A binder gains little from touching a charged, water-loving surface unless it replaces the interactions that the displaced water provided. This site mixes acidic, basic and aromatic side chains, so charges need partners and nonpolar groups need a close fit. The target is an ASCH domain-containing protein from Cohaesibacter, possibly a single domain of it, and the binder is a 63-residue miniprotein. All structures and binding effects described here are computed, and none has been measured.

Target sequence: MTKLTAATQAFFDAYLDTLSLQQREAMACRHVAADYFCADEVNANLCADLVLRDEKRASCGLAYWVDSGQERMPQVGDLLIVQNWNRNPVALVELIAVDRLPFRAIDADFAAAEGEGDKSYTWWRAVHWDFFAKEFEEIGGAMRDDVEIITERFRRLWPAA

Starting binder sequence: QVFKDIEELRQYYPGSPRLQAILKDFREEYAELDSPEERREFIQEAERILAKHYRRERFGQAQ

Co-folded model of the target and the binder:
């Protein structure tokens, strides 16, 4: 999506206004999107707050959606304007790492970086197994330890720390 | 799927309140596009975004 809502564009412009002309020109080349995390009001608002507090610094999804052409492959340098449930901007993040690995290879460091729940691997694995199992119900398969996941790590650019 | 315009997208993605709110923003942006190429590209990207949110509503998403 190339055009942001007025509120989201104003949020992004406030960040751009803190930059030198050279930095602003570099940002003009970046892919930028706006979205909220999760599928319900409570969790979307919680995740946006976790991002704002630098507790949520990662996300992931099934590689299937990229491989089937249904989602764009994320790239280092991509910008995301994290929204709350009402689609108001909360934070701007920049992708700093993108990886593709089997579900079983995701570790406790990544679970802590996702920042959700109690930040433990045990909690992370249980929740994400269930989410991905539900996705496989639609696409005609079953969740397995070797399904491929795309992981993203990011840092918050705005508001400033 | 290939969609010709924003109305085809609206009809294909039946109305949850969330999807209709997203579509409303898309219709406003779409109305400001002047070229057929910009409109086609917009519709393709809008469909990808709507499909993602449609899956999110049906299945819940870890993020």
């Amino acid at each position: 999506m190339t055009k942001l809502t007025a509120a989201t564009q104003a949020f992004f412009d406030a960040y751009l206004d803190t930059l030198s002309l050279q930095q602003r020109e570099a940002m003009a080349c970046r892919h930028v999107a706006a979205d909220y995390f999760c599928a319900d009001e409570v969790n979307a608002n919680l995740c946006a707050d976790l991002v704002l507090r630098d507790e949520k610094r990662a996300s992931c999804g099934l590689a299937y959606w990229v491989d089937s052409g249904q989602e764009r492959m994320p790239q280092v340098g991509d910008l995301l304007i994290v929204q709350n449930w009402n689609r108001n901007p909360v934070a701007l993040v920049e992708l700093i790492a993108v990886d593709r690995l089997p579900f079983r290879a995701i570790d406790a460091d990544f679970a802590a970086a996702e920042g959700e729940g109690d930040k433990s691997y045990t909690w992370w694995r249980a929740v994400h197994w269930d989410f991905f199992a539900k996705e496989f119900e639609e696409i005609g398969g079953a969740m397995r330890d070797d399904v491929e996941i795309i992981t993203e790590r990011f840092r918050r650019l705005w508001p400033a720390a | 799927q290939v969609f010709k315009d924003i109305e085809e997208l609206r009809q294909y993605y039946p109305g949850s309140p969330r999807l209709q709110a997203i579509l409303k923003d898309f219709r406003e942006e779409y109305a400001e596009l002047d070229s057929p190429e910009e409109r086609r590209e917009f519709i393709q990207e809008a469909e990808r975004i709507l499909a993602k949110h449609y899956r999110r509503e049906r299945f819940g998403q870890a993020q």

Each round applies swaps to the binder and compares the result with the working design, the best so far. The starting design has no reliably predicted position on the target, so its residues have no assignable contacts.

Round 1 puts isoleucine in place of Arg18 in the binder's second helix, with threonine for Arg55, methionine for Gly60 and lysine for Gln61 in the third. With these swaps, the complex is predicted to form less readily. The variant also lacks a dependable placement, so no contact explains the decline.

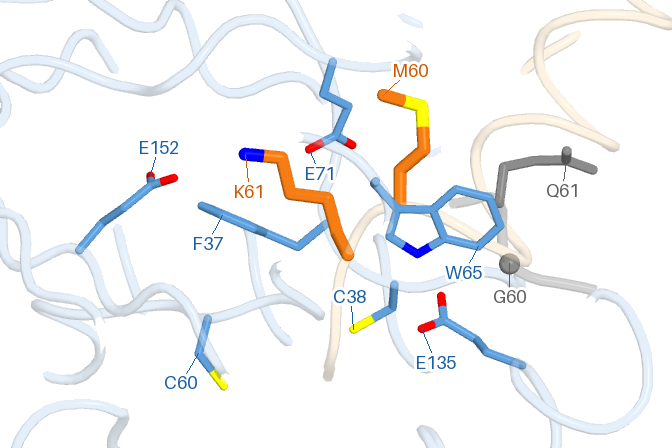
Binder swaps Gly60 to methionine and Gln61 to lysine near target Phe37, Trp65 and Glu135, with old side chains gray, new ones orange and target residues blue. The close-ups each come from a single predicted structure, whose polar contacts are dashed; only those that persist from model to model count as bonds in the text.

Round 2 tries asparagine in place of Arg18 and tyrosine in place of Phe26, both in the second helix. Introducing them keeps predicted affinity about level. Both offer hydrogen-bonding groups, but neither finds a reliable partner, and the working design stands.

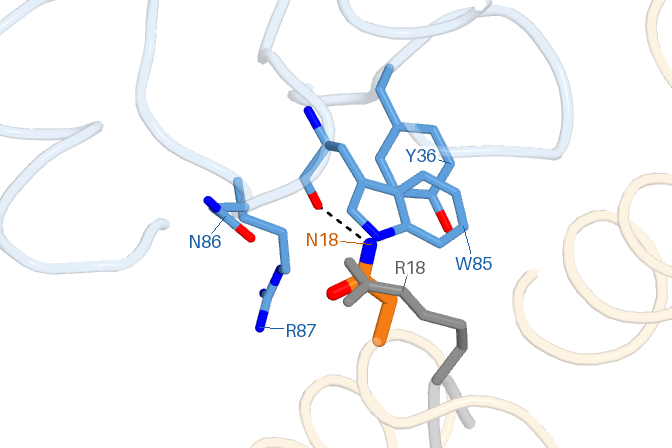
Asparagine in place of binder Arg18, with target Tyr36, Trp85 and Arg87.

Round 3 sets asparagine in place of Phe26 and leucine in place of Gly60. The model suggests that affinity ends up lower than before. Losing a large nonpolar ring may weaken the binder's own packing, though the unsettled complex cannot confirm this.

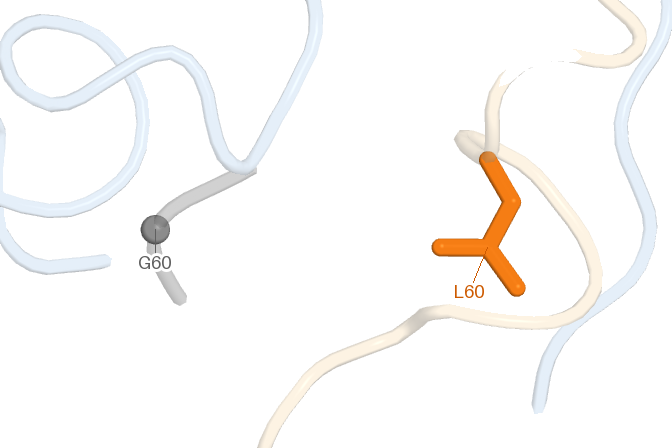
Leucine in place of binder Gly60, with no target residue close enough to draw.

Round 4 has methionine in place of Arg58 and glycine in place of Ala62, late in the third helix. The complex is expected to form about as readily. Removing a charge and loosening the helix end leave the docking uncertain, and neither swap is kept.

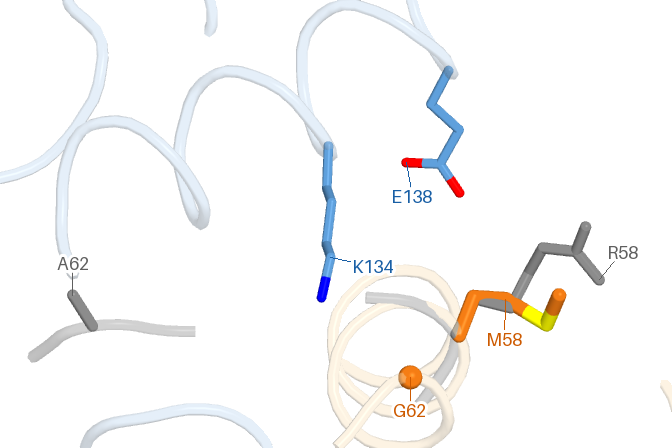
Binder swaps Arg58 to methionine and Ala62 to glycine, with target Lys134 and Glu138.

Round 5 combines alanine in place of Glu32, at the end of the second helix, with aspartate in place of Arg55. Introducing the pair lowers predicted affinity. The charge reversal could be unwelcome near the target's acidic groups, but no reliable contacts show it.

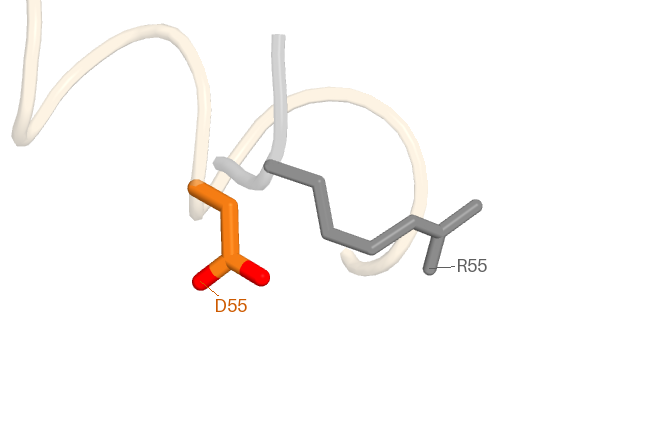
Aspartate in place of binder Arg55, with no target residue within drawing range.

Round 6 repeats alanine in place of Glu32, now with aspartate in place of Arg56. The model suggests that affinity stays roughly where it was, and the placement remains unresolved. Since this round and the previous one differ only in which arginine is replaced, position 55 appears the less tolerant of an acid at this stage.

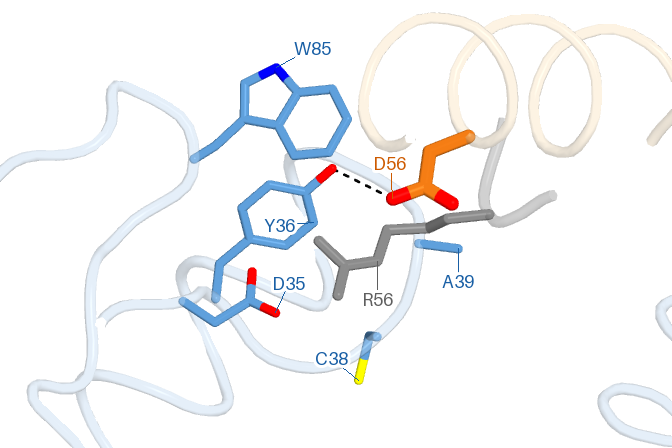
Aspartate in place of binder Arg56, with target Asp35, Tyr36 and Cys38.

Round 7 uses glutamate in place of Arg18, alanine for Glu32, arginine for Glu45 in the third helix, and tyrosine for Arg56. The complex is predicted to form less readily. Charge shifts across both helices, and with no trustworthy docking the cause cannot be traced.

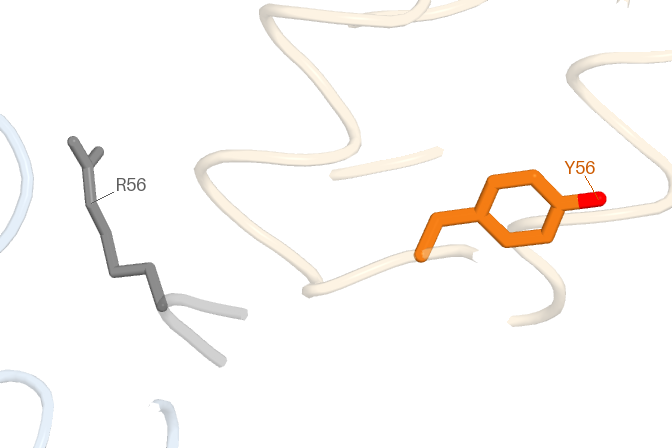
Tyrosine in place of binder Arg56, with no target residue near enough to show.

Round 8 places methionine at Phe26 and lysine at Glu29 in the second helix, with valine in place of Arg58 and tyrosine in place of Phe59 in the third. Introducing these lowers computed affinity. Branched valine is a poor helix former, which may contribute, but the complex is too uncertain to say.

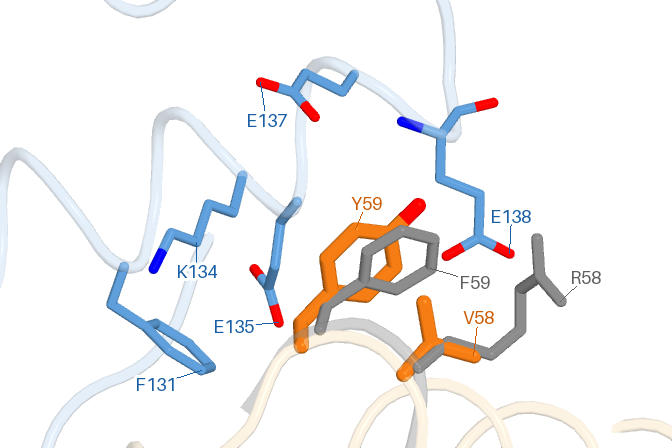
Binder swaps Arg58 to valine and Phe59 to tyrosine, with target Phe131, Lys134 and Glu138.

Round 9 brings valine in place of Ile22 in the second helix, prolines in place of Glu32 and Glu45, and glutamate in place of Phe59. The model suggests lower affinity than before, again without a settled placement. Proline cannot donate a backbone hydrogen bond, so at position 45 it plausibly disturbs the third helix.

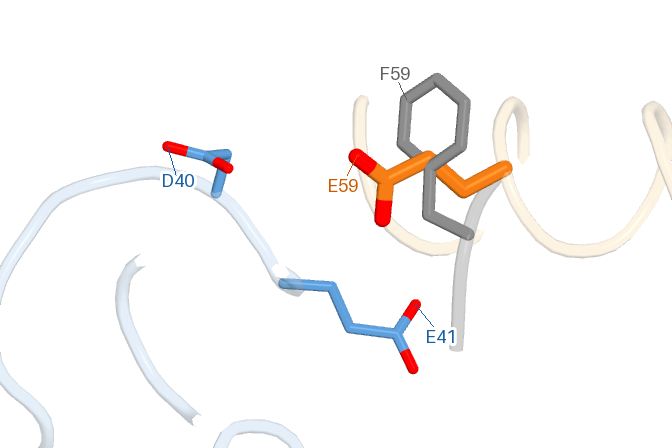
Glutamate in place of binder Phe59, with target Asp40 and Glu41.

Round 10 tests histidine in place of Phe26, lysine for Arg55, leucine for Arg58 and methionine for Gln63 in the terminal loop. The complex is expected to form less readily. No dependable contacts account for this, and the starting sequence remains the working design.

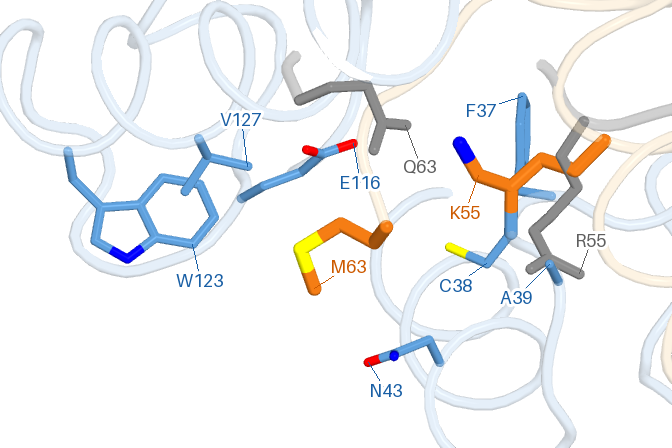
Binder swaps Arg55 to lysine and Gln63 to methionine, with target Phe37, Trp123 and Val127.

Round 11 puts histidine in place of Arg18 and methionine in place of Phe59, neither of which has an established contact. Introducing them raises predicted affinity, and the variant becomes the working design. The binder now has a defined position. His18 hydrogen-bonds to the target's Tyr36 and lies against both that ring and Trp85, while Met59 rests on the target's Phe131, Lys134 and Glu135.

Histidine probably suits its aromatic neighbours because it is both flat and polar, a combination that isoleucine, asparagine and glutamate lack. Flexible methionine can follow a surface made of a ring and the carbon stems of charged residues. The swaps arrive together, so neither can claim the gain alone.

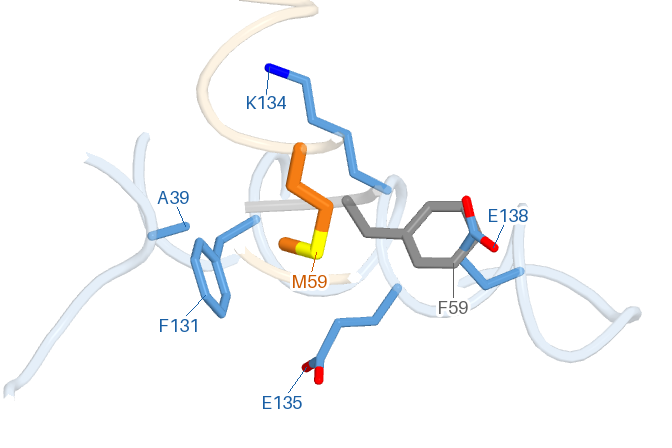
Methionine in place of binder Phe59, with target Phe131, Lys134 and Glu135.

Round 12 tries leucine in place of Ile22, arginine for Glu29, asparagine for Glu45 and phenylalanine for Arg56. In the working design, Ile22 leans on the target's Arg87, Glu29 meets its Thr2 and Lys3, and Glu45 just grazes Thr2. Arg56 forms a salt bridge with the target's Asp35, hydrogen-bonds to the backbone of Tyr36 and Cys38, and lies against Tyr36 and Ala39.

The model suggests far lower affinity than before, and the defined position is lost. Phenylalanine can make none of the polar bonds of Arg56, a likely cause, although arginine at 29 may also repel the target's Lys3. Position 56 tolerated aspartate in round 6, but that comparison had no established interface to lose.

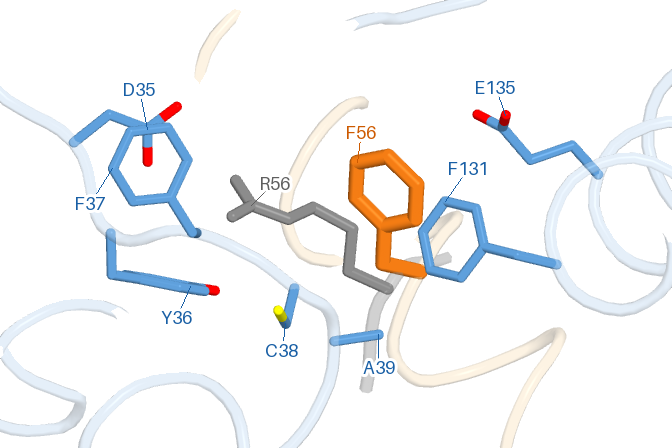
Phenylalanine in place of binder Arg56, with target Asp35, Tyr36, Cys38 and Ala39.

Round 13 has glutamate in place of Lys52 and tyrosine in place of Arg55, both in the third helix. Lys52 makes salt bridges with the target's Asp35 and Glu71. Arg55 pairs with the target's Glu135 and rests against Trp65 and Glu138. After these swaps the complex is predicted to form far less readily, and no reliable placement survives. The likely reason is electrostatic: an acidic patch loses its positive partners and is offered another acid.

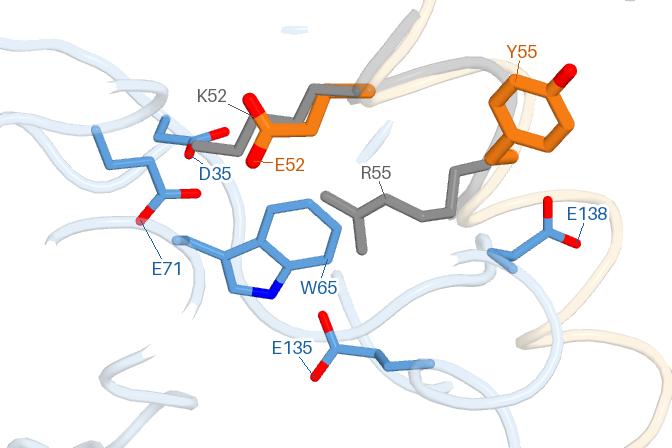
Binder swaps Lys52 to glutamate and Arg55 to tyrosine, with target Asp35, Trp65, Glu71 and Glu135.

Round 14 sets leucine in place of Phe26 and isoleucine in place of Glu29. Both old residues touch the target's Thr2, and Glu29 also touches Lys3. Introducing the pair greatly raises predicted affinity, and both swaps enter the working design.

Ile29 now lies along the target's Lys3, Leu4 and Thr5, while Leu26 has no consistent target contact. Elsewhere, binder Lys52 gains packing against target Glu71, Glu32 loses its salt bridge to target Lys3, and Arg48 loses a hydrogen bond to the backbone of target Gln70. A nonpolar side chain probably covers the target's N-terminal stretch at less cost than a glutamate that must shed water. The smaller residue at 26 may help it settle, and the two effects cannot be separated.

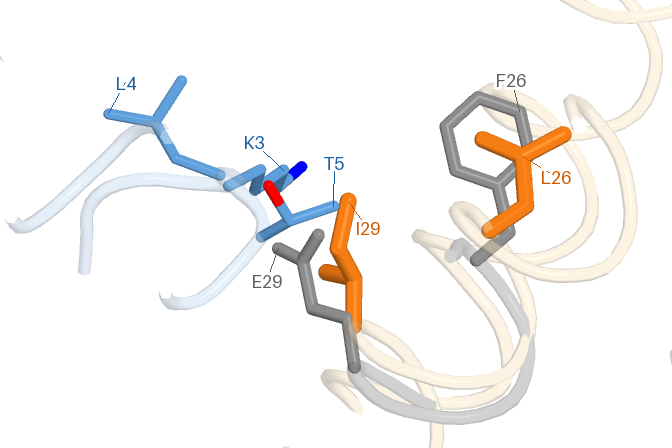
Binder swaps Phe26 to leucine and Glu29 to isoleucine, with target Lys3, Leu4 and Thr5.

Round 15 uses tyrosine in place of Phe3, a loop residue with no lasting target contact, and leucine in place of Met59, which sits on the target's Phe131, Lys134 and Glu135. The model suggests that affinity stays about where it was, so the working design is unchanged. Tyr3 likewise finds no steady partner, Leu59 covers the same patch, and binder Arg55 adds a hydrogen bond to target Gln70. The patch seems to accept a medium-sized nonpolar chain with or without sulfur.

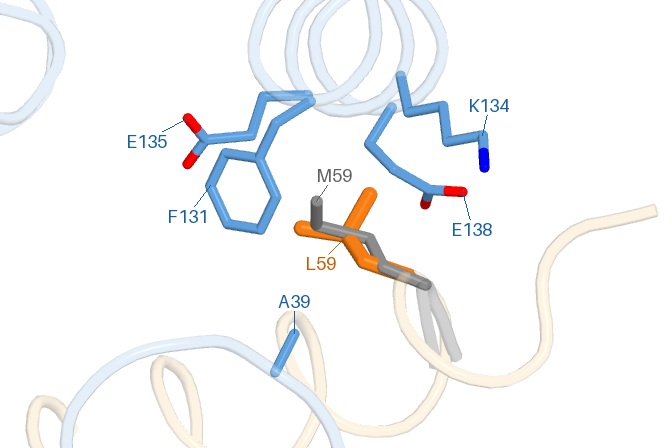
Leucine in place of binder Met59, with target Phe131, Lys134 and Glu135.

Round 16 brings glycine in place of Ala21 and proline for Ala31 in the second helix, with phenylalanine for Ile49 and serine for His53 in the third. Ala21 only brushes the target's Arg87, Ala31 and Ile49 make no regular target contact, and His53 both lies against and hydrogen-bonds to the target's Tyr36. The complex is predicted to form more readily, and all four swaps are carried forward.

Phe49 reaches the target's Met1 and Asp35, Ser53 keeps the hydrogen bond to Tyr36, and the backbone of Gly21 bonds to Arg87. Pro31 makes no steady contact. Binder His18 gains a hydrogen bond to the backbone of target Trp85, Asp25 settles on Arg87, and Leu26 meets Met1, while Arg55 gives up a salt bridge to target Glu71. Smaller residues at 21 and 53 may allow a closer approach as the larger ring fills a gap, but no swap is tested alone.

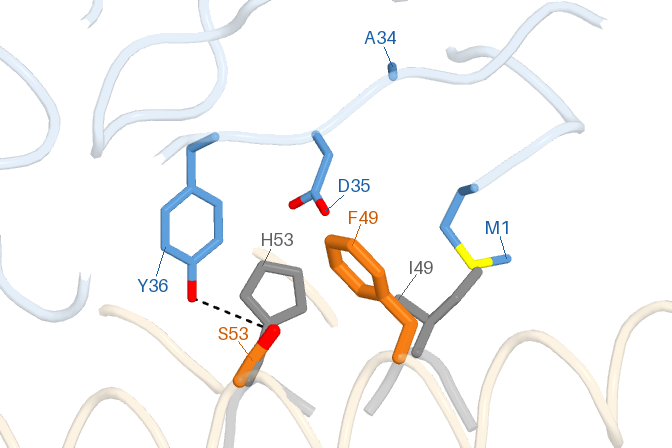
Binder swaps Ile49 to phenylalanine and His53 to serine, with target Met1, Asp35 and Tyr36.

Round 17 tests glutamine in place of Ile22, which leans on the target's Arg87, and serine in place of Ile29, which covers its Lys3, Leu4 and Thr5. Introducing them sharply lowers predicted affinity, and they are discarded.

Gln22 still touches Arg87 and adds a hydrogen bond to the backbone of target Trp85. Ser29 shifts to the target's Thr5 and Ala6, bonding to the latter's backbone. Binder Phe49 gains contact with Arg87 and Arg55 regains its salt bridge to Glu71, but His18 loses its hold on Tyr36 and Gly21 its bond to Arg87. The new polar contacts apparently do not repay the lost nonpolar packing and the disturbance around His18.

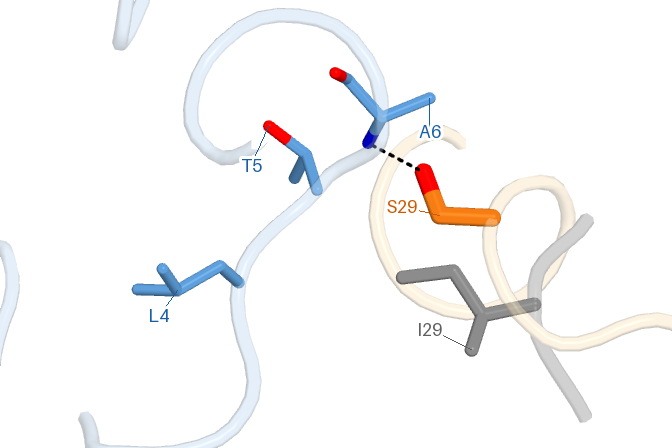
Serine in place of binder Ile29, with target Leu4, Thr5 and Ala6.

The best design overall is that of round 16, which includes the swaps from rounds 11 and 14. It has a confidently modelled interface and is predicted to bind far better than the start.

Final binder sequence: QVFKDIEELRQYYPGSPHLQGILKDLREIYPELDSPEERREFIQEAERFLAKSYRRERMGQAQ

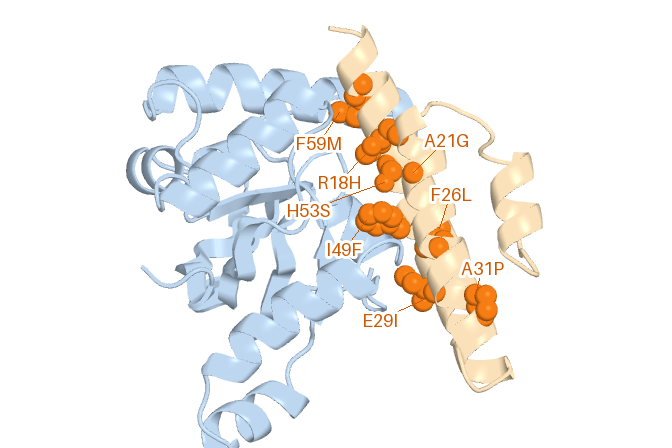
The whole final complex, with the target pale blue, the binder pale orange and side chains that differ from the start as orange spheres.

The predictions favor a binder that treats each part of this site differently. The acidic region calls for long, positive side chains on the third helix: Lys52 for the target's Asp35 and Glu71, Arg56 for Asp35 and the nearby backbone, Arg55 against Trp65 and Glu138, and Arg58 paired with Glu138. The target's Tyr36 and Trp85 suit a polar ring at binder position 18, with serine at 53 also bonding to Tyr36. Methionine or leucine at 59 fits the patch around the target's Phe131.

Along the target's N-terminal stretch, the models favor nonpolar cover from binder Leu26, Ile29, Phe42 and Phe49, flanked by Glu38 pairing with target Lys3 and Glu45 bonding to Thr2. The target's Arg87 is met by the backbone of Gly21, the nonpolar Ile22 and the acidic Asp25. The predictions argue against stripping the positive charges from binder positions 52, 55 and 56, and against trading the isoleucines at 22 and 29 together for polar residues, even when those bring new hydrogen bonds.